Scientist: The target is a NUDIX domain-containing protein from Hyphomicrobiales.

Target sequence: MKSTRRKAARNGAPLRQVAALPFRVTETGAVEVLVLTTRETRRFTVPKGWIDRRRKAWKSAAQEAQEEAGVAGRVKHKPIGTYTYWKRLADHFALVEVDVYPLKVEKFLKRWPERRERFRRWLPARDAALLIDEPQLHHLVEAFGKGTANALIAGGVQRPRLPNAVDRSFETEDAEPQS

Starting minibinder: MTEEEKFQSAFATLMKIASGLPEAARRQAGRMADKIKALPGEEHAPELAVLLEELRIFVRDNVIPQTMEENQ

This is the structural model for those sequences.
Amino acid sequence: MKSTRRKAARNGAPLRQVAALPFRVTETGAVEVLVLTTRETRRFTVPKGWIDRRRKAWKSAAQEAQEEAGVAGRVKHKPIGTYTYWKRLADHFALVEVDVYPLKVEKFLKRWPERRERFRRWLPARDAALLIDEPQLHHLVEAFGKGTANALIAGGVQRPRLPNAVDRSFETEDAEPQS
Amino acid sequence: MTEEEKFQSAFATLMKIASGLPEAARRQAGRMADKIKALPGEEHAPELAVLLEELRIFVRDNVIPQTMEENQ
């Protein structure tokens, strides 16, 4: 097997990946993001992978969202930023730079390749950012949540304000109703 | 936004997330929060940063789904 990306990593050159940041806007205007874990590491991350040479970078990110997170939608063509991590390869570590592309989720797939290998969780963007370990990714997610909320306001759409506790008030482990 | 305001914002957010956890985890988060509250003031900033990080890790680990039935 031959990989130009892996040969570049042995020579110390940075590797490139793309990621999707899947998001939705709730009825209250809150920005939520979808994060992933694996069974092994139990750390939150985003769908990411290598660039498919036959596709634009942002299309590769959208494909990773489908394969890893089971979601599809509209992906932005410009990344919101880049973060780095060290990836273990066969005989060394390589620096990987990951461009992050927001993806507004429109569809939930019933089946996808990694549905049994990864857990997924919707969280408000601020919450997700705080639970992400990589500081650069934390910053990108937090800034994205704030920027997206501001863009909705700047778009001039006025919506009735919801009561303060309506959708985020959750039952504790409510006792089952007794008949 | 000052460093104190950033700390208080993160602390408040972590406690909000923790309020949605099962009772045992909520009680442990409350105990960790009490340690933070017991150290007011900038003179304790290094110790407070450590305690906040411990709370963050605890909350993160308890939000992660444990079974496929908890998956979203």

All structures and binding effects here are computed predictions, not laboratory measurements.

What does the binder mutant S9D+K16R do? In its first helix, S9 hydrogen-bonds to target R126, and K16 forms a salt bridge with target D127.

Colleague: Predicted binding is improved, making this the best design so far. D9 forms a salt bridge with R126, while R16 keeps the one with D127. Matching both target charges probably helps, though neither mutation is tested alone.

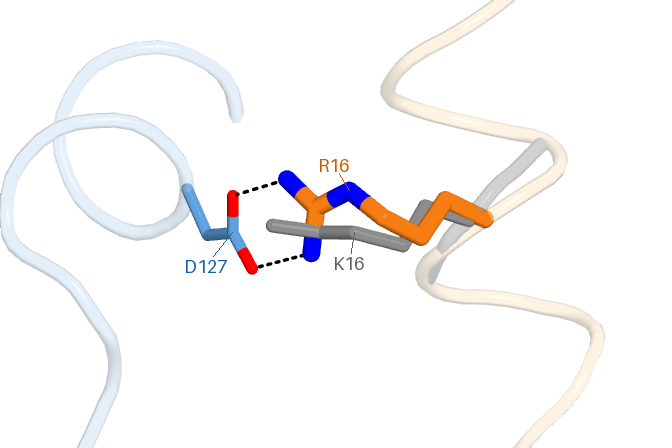
K16R beside target D127, with the old side chain gray, the new one orange and target residues blue. Throughout, dashed lines are the polar contacts of just the one model drawn; only those that persist from model to model count as bonds in the text.

Scientist: Building on that, what about I17V+Q72R? I17 rests against target D127, and terminal Q72 contacts target R121 and hydrogen-bonds to R120.

Colleague: Predicted binding falls sharply, and no reliable bound structure emerges. Valine may be too short, or the added arginine may be repelled by the target's arginines.

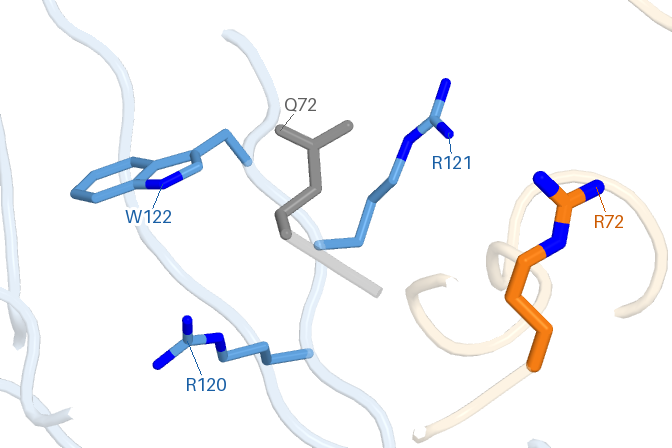
Q72R with target R120, R121 and W122, overlaid on the earlier pose.

Scientist: And D9N+R56F? D9 pairs with target R126. R56, in the binder's third helix, pairs with target D133 and hydrogen-bonds to the L131 backbone.

Colleague: That is expected to hurt badly. The binder's placement becomes uncertain, plausibly because neither replacement can form a salt bridge.

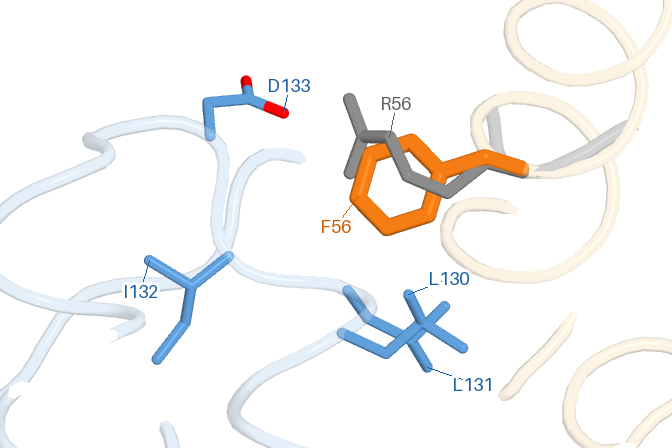
R56F with target L130, L131, I132 and D133, overlaid on the earlier pose.

Scientist: R16E+I17D changes two residues that both contact target D127.

Colleague: Predicted binding is greatly reduced, with no dependable pose. Two carboxylates beside the target's aspartate would probably replace attraction with repulsion.

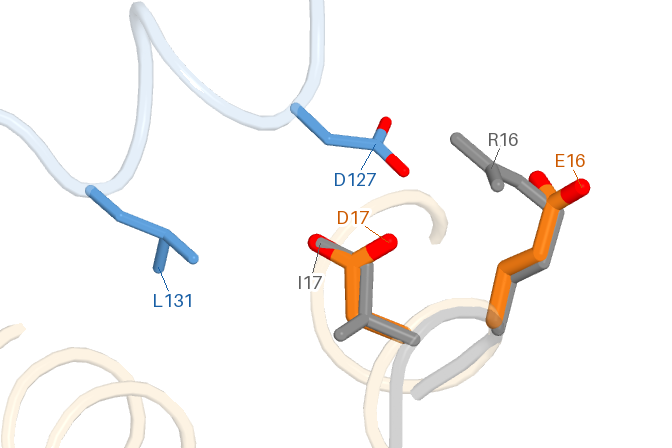
R16E+I17D with target D127 and L131, overlaid on the earlier pose.

Scientist: How does R56A+Q72V fare? R56 holds target D133 and L131, while Q72 meets R120 and R121.

Colleague: The predicted loss is large, and the complex cannot be modelled with confidence. Alanine cannot supply arginine's polar bonds, a likely cause, although Q72V may contribute.

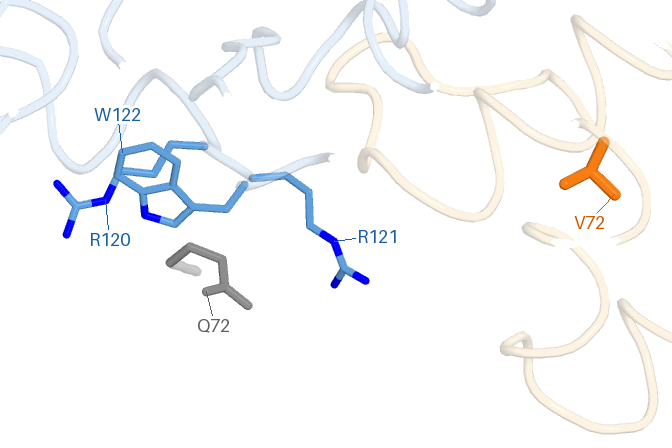
Q72V with target R120, R121 and W122, overlaid on the earlier pose.

Scientist: What about R60K+Q66E? R60 pairs with target D133, touches R42, R43, F44 and L131, and hydrogen-bonds to the R42 backbone. Q66 only grazes target F119.

Colleague: Predicted binding is reduced. K60 keeps D133, F44 and L131 but loses R42 and R43, while the E66 backbone bonds to target R39. The lost contacts may matter, but either mutation could be responsible.

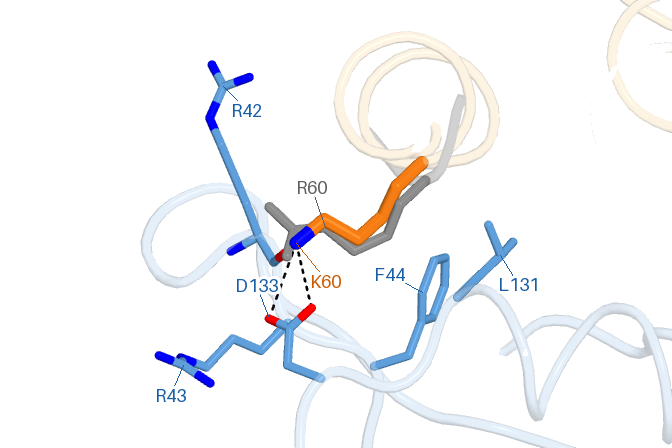
R60K with target R42, R43, F44, L131 and D133.

Scientist: Take I17T+R56Y, where I17 leans on target D127 and R56 bonds to D133 and L131.

Colleague: It is expected to hurt severely, leaving no trustworthy pose. Tyrosine can hydrogen-bond but lacks the positive charge that D133 seems to need. Threonine may also pack less well.

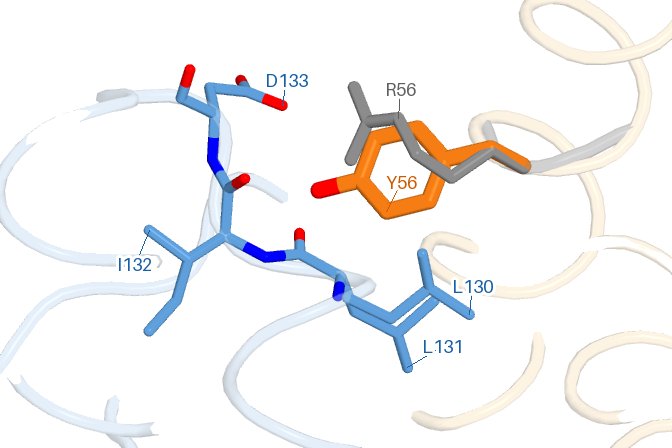
R56Y with target L130, L131, I132 and D133, overlaid on the earlier pose.

Scientist: And P65K+M68I? Both original residues sit in the third helix, against target F119.

Colleague: Predicted binding is greatly improved, and this becomes the best design so far. K65 makes no lasting target contact, while I68 touches T37 and R39 as well as F119. Removing proline may let the helix settle, and branched isoleucine may fit more snugly. Their contributions cannot be separated here.

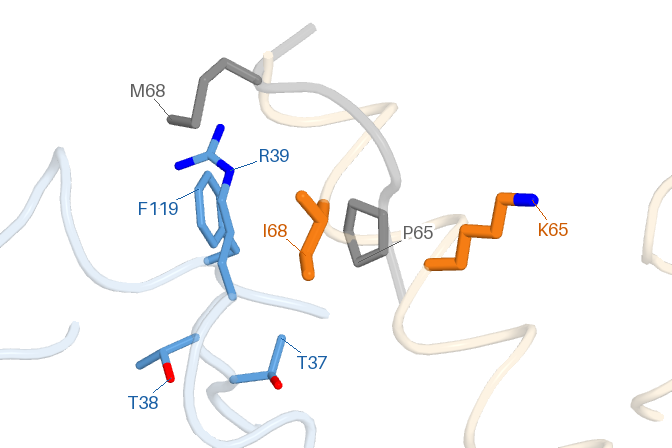
P65K+M68I with target T37, T38, R39 and F119, the old binder overlaid on the new pose.

Scientist: From that design, what does R16H+R56H do? R16 pairs with target D127. R56 pairs with D133 and now packs against L130 and bonds to its backbone.

Colleague: Predicted binding drops steeply. H56 keeps the L130 contacts, but H16 hardly reaches D127, and both salt bridges disappear. Histidine, shorter and mostly uncharged, seems a poor substitute.

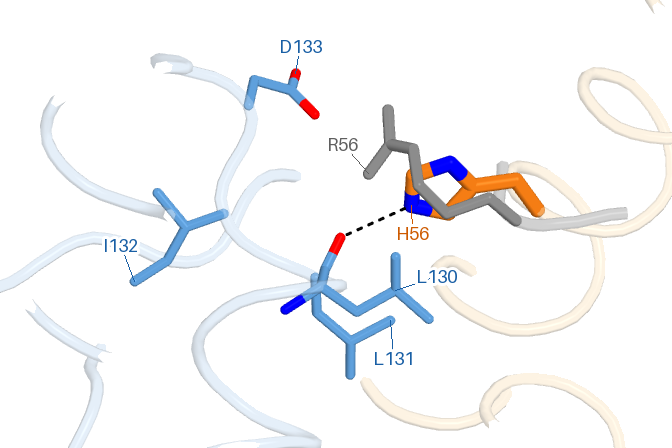
R56H with target L130, L131, I132 and D133.

Scientist: What about Q66Y+I68T? Q66 now hydrogen-bonds to target R121, and I68 touches T37, R39 and F119.

Colleague: This is expected to hurt. Y66 has no stable partner, and T68 retains only F119. Losing the hydrogen bond or some nonpolar bulk could explain it.

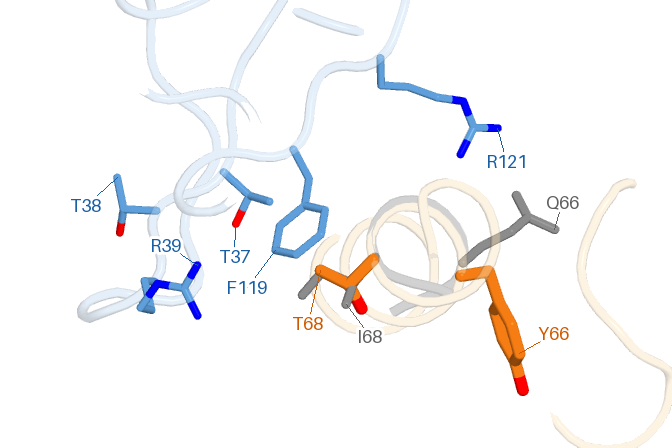
Q66Y+I68T with target T37, T38, R39, F119 and R121.

Scientist: In V59A+N71S, the original valine brushes target L131 and the asparagine lies against F119.

Colleague: Predicted binding is essentially unchanged, so neither mutation is kept. The smaller residues make similar contacts. Binder I68 loses target T37 and R39, suggesting those contacts are dispensable.

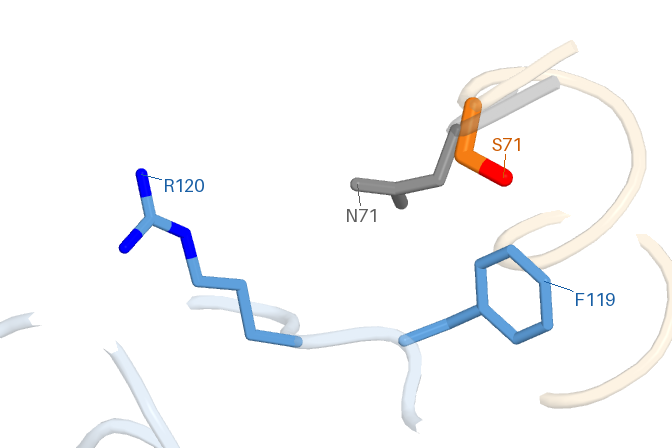
N71S with target F119 and R120.

Scientist: And R60I+D61W? R60 now packs against target L131 and pairs with D133, while D61 skims R42.

Colleague: Predicted binding is much reduced. I60 keeps L131 but loses D133, and W61 hardly touches R42. The lost salt bridge could matter, as could removing a negative charge near the target's arginine.

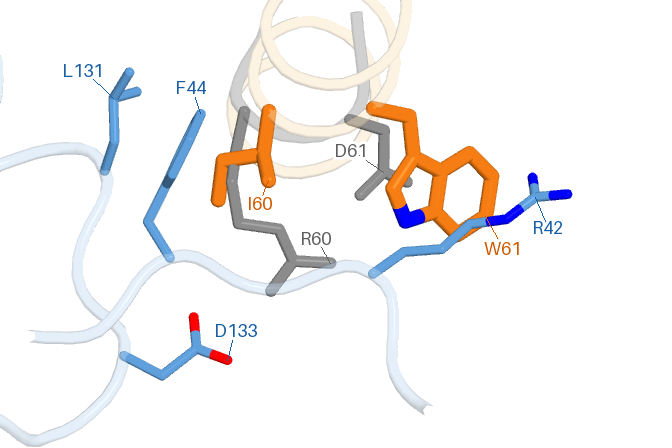
R60I+D61W with target R42, F44, L131 and D133.

Scientist: How about R60L+N71T? R60 contacts target L131 and D133, and N71 contacts F119.

Colleague: Predicted binding holds about level, and the best design so far stands. L60 packs against F44 and L131, and T71 stays on F119. The salt bridge from position 60 therefore looks optional, perhaps because nonpolar packing compensates.

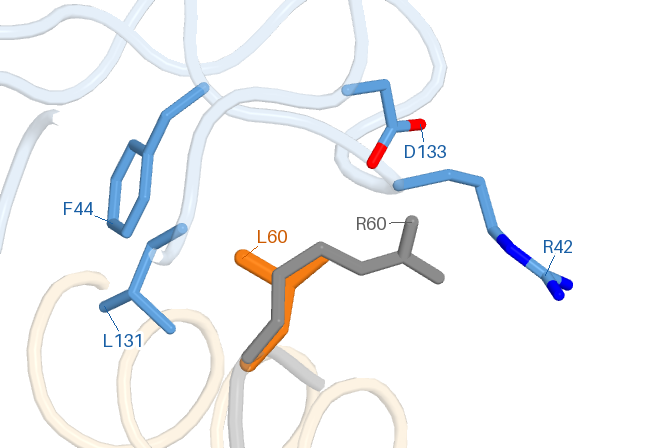
R60L with target R42, F44, L131 and D133.

Scientist: What does M1E+N71Q do? M1 has no consistent target contact, and N71 sits against target F119.

Colleague: It makes little predicted difference and is not adopted. E1 finds no partner either. Q71 keeps F119 and adds a hydrogen bond to the R120 backbone, without evident benefit.

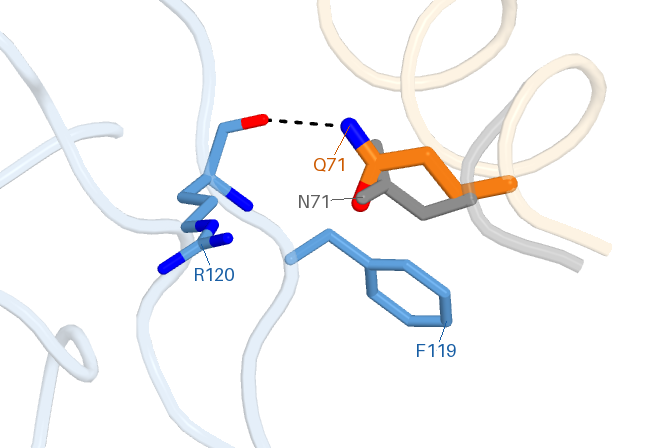
N71Q with target F119 and R120.

Scientist: Consider R60Y+D61L, with R60 against target L131 and D133, and D61 just touching R42.

Colleague: A large reduction in binding is predicted. Yet Y60 hydrogen-bonds to D133 and the R42 backbone and packs against R43, F44 and L131, so its contacts do not explain the result. L61 has no steady contact, and the missing aspartate is again a suspect.

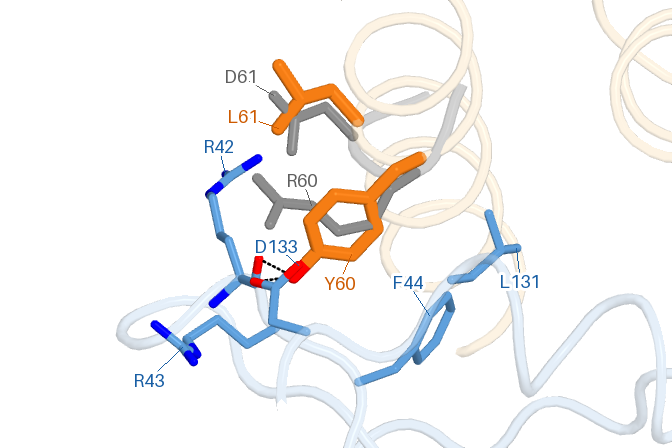
R60Y+D61L with target R42, R43, F44, L131 and D133.

Scientist: And T13I+D61L? T13, in the first helix, touches target L130, and D61 lies at the edge of R42.

Colleague: Predicted binding is reduced, even though I13 reaches R126, D127 and L130, and L61 packs against R42. Every mutant replacing D61 fares worse, hinting that its charge suits the basic target loop, but it never changes alone.

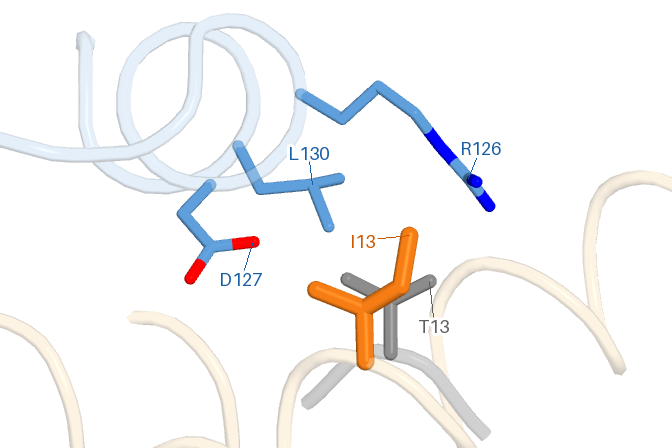
T13I with target R126, D127 and L130.

Scientist: What about R60K+I68M? R60 meets target L131 and D133, and I68 meets T37, R39 and F119.

Colleague: Predicted binding stays about the same, so these mutations are left out. K60 preserves L131 and the salt bridge, and M68 touches R39 and F119. Since methionine is tolerated, the earlier large gain may owe more to P65K. Lysine's tolerance likewise casts suspicion on Q66E, although that mutant had a different parent.

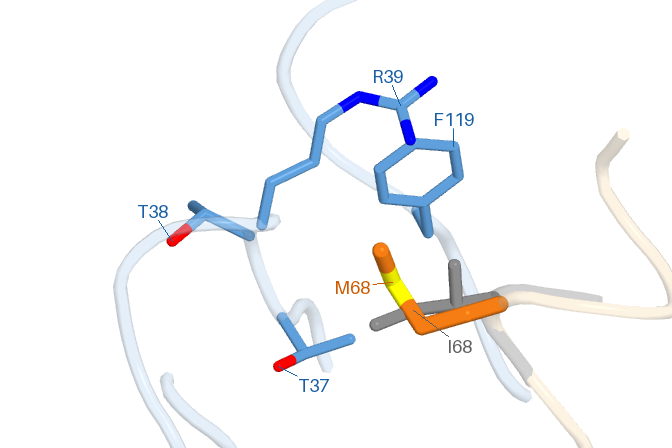
I68M with target T37, T38, R39 and F119.

Scientist: Which design is best overall?

Colleague: The one carrying S9D+K16R+P65K+M68I. It has a confidently modelled interface and is predicted to bind far better than the starting design.

Final sequence: MTEEEKFQDAFATLMRIASGLPEAARRQAGRMADKIKALPGEEHAPELAVLLEELRIFVRDNVIKQTIEENQ

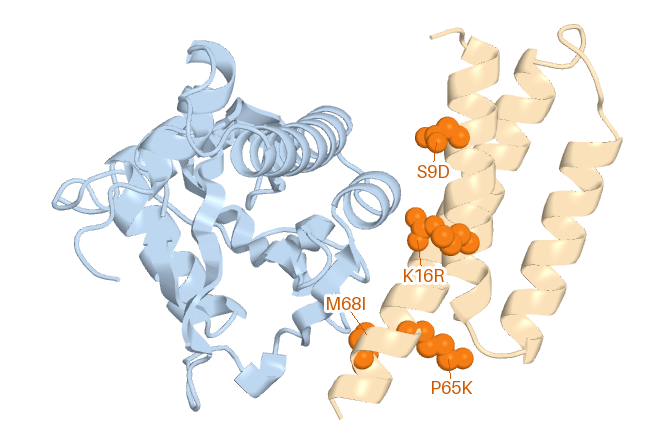
The final complex, with the target pale blue, the binder pale orange and side chains differing from the start as orange spheres.

Scientist: What does this target want from a binder?

Colleague: The predictions favor matched charges along the target's helix and adjoining loop: binder D9 facing R126, R16 facing D127, and R56 reaching D133. Every mutant replacing R56 suffers heavily, though always alongside another mutation. Between those charges, binder T13, L14 and I17 pack against target L130 or D127.

They also favor nonpolar packing from the third helix, with V63 against target F44 and L131, I64 against T37 and the R42–F44 loop, and isoleucine or methionine at 68 against F119. Binder Q66 and T67 supply hydrogen bonds to target R121. Position 60 accepts arginine, lysine or leucine, and 71 accepts several polar residues.

With the caution that mutations come in pairs, the predictions argue against proline at 65, acids facing target D127, shortening binder I17, and hydrophobic replacements for D61. Extra contacts alone do not ensure better predicted binding.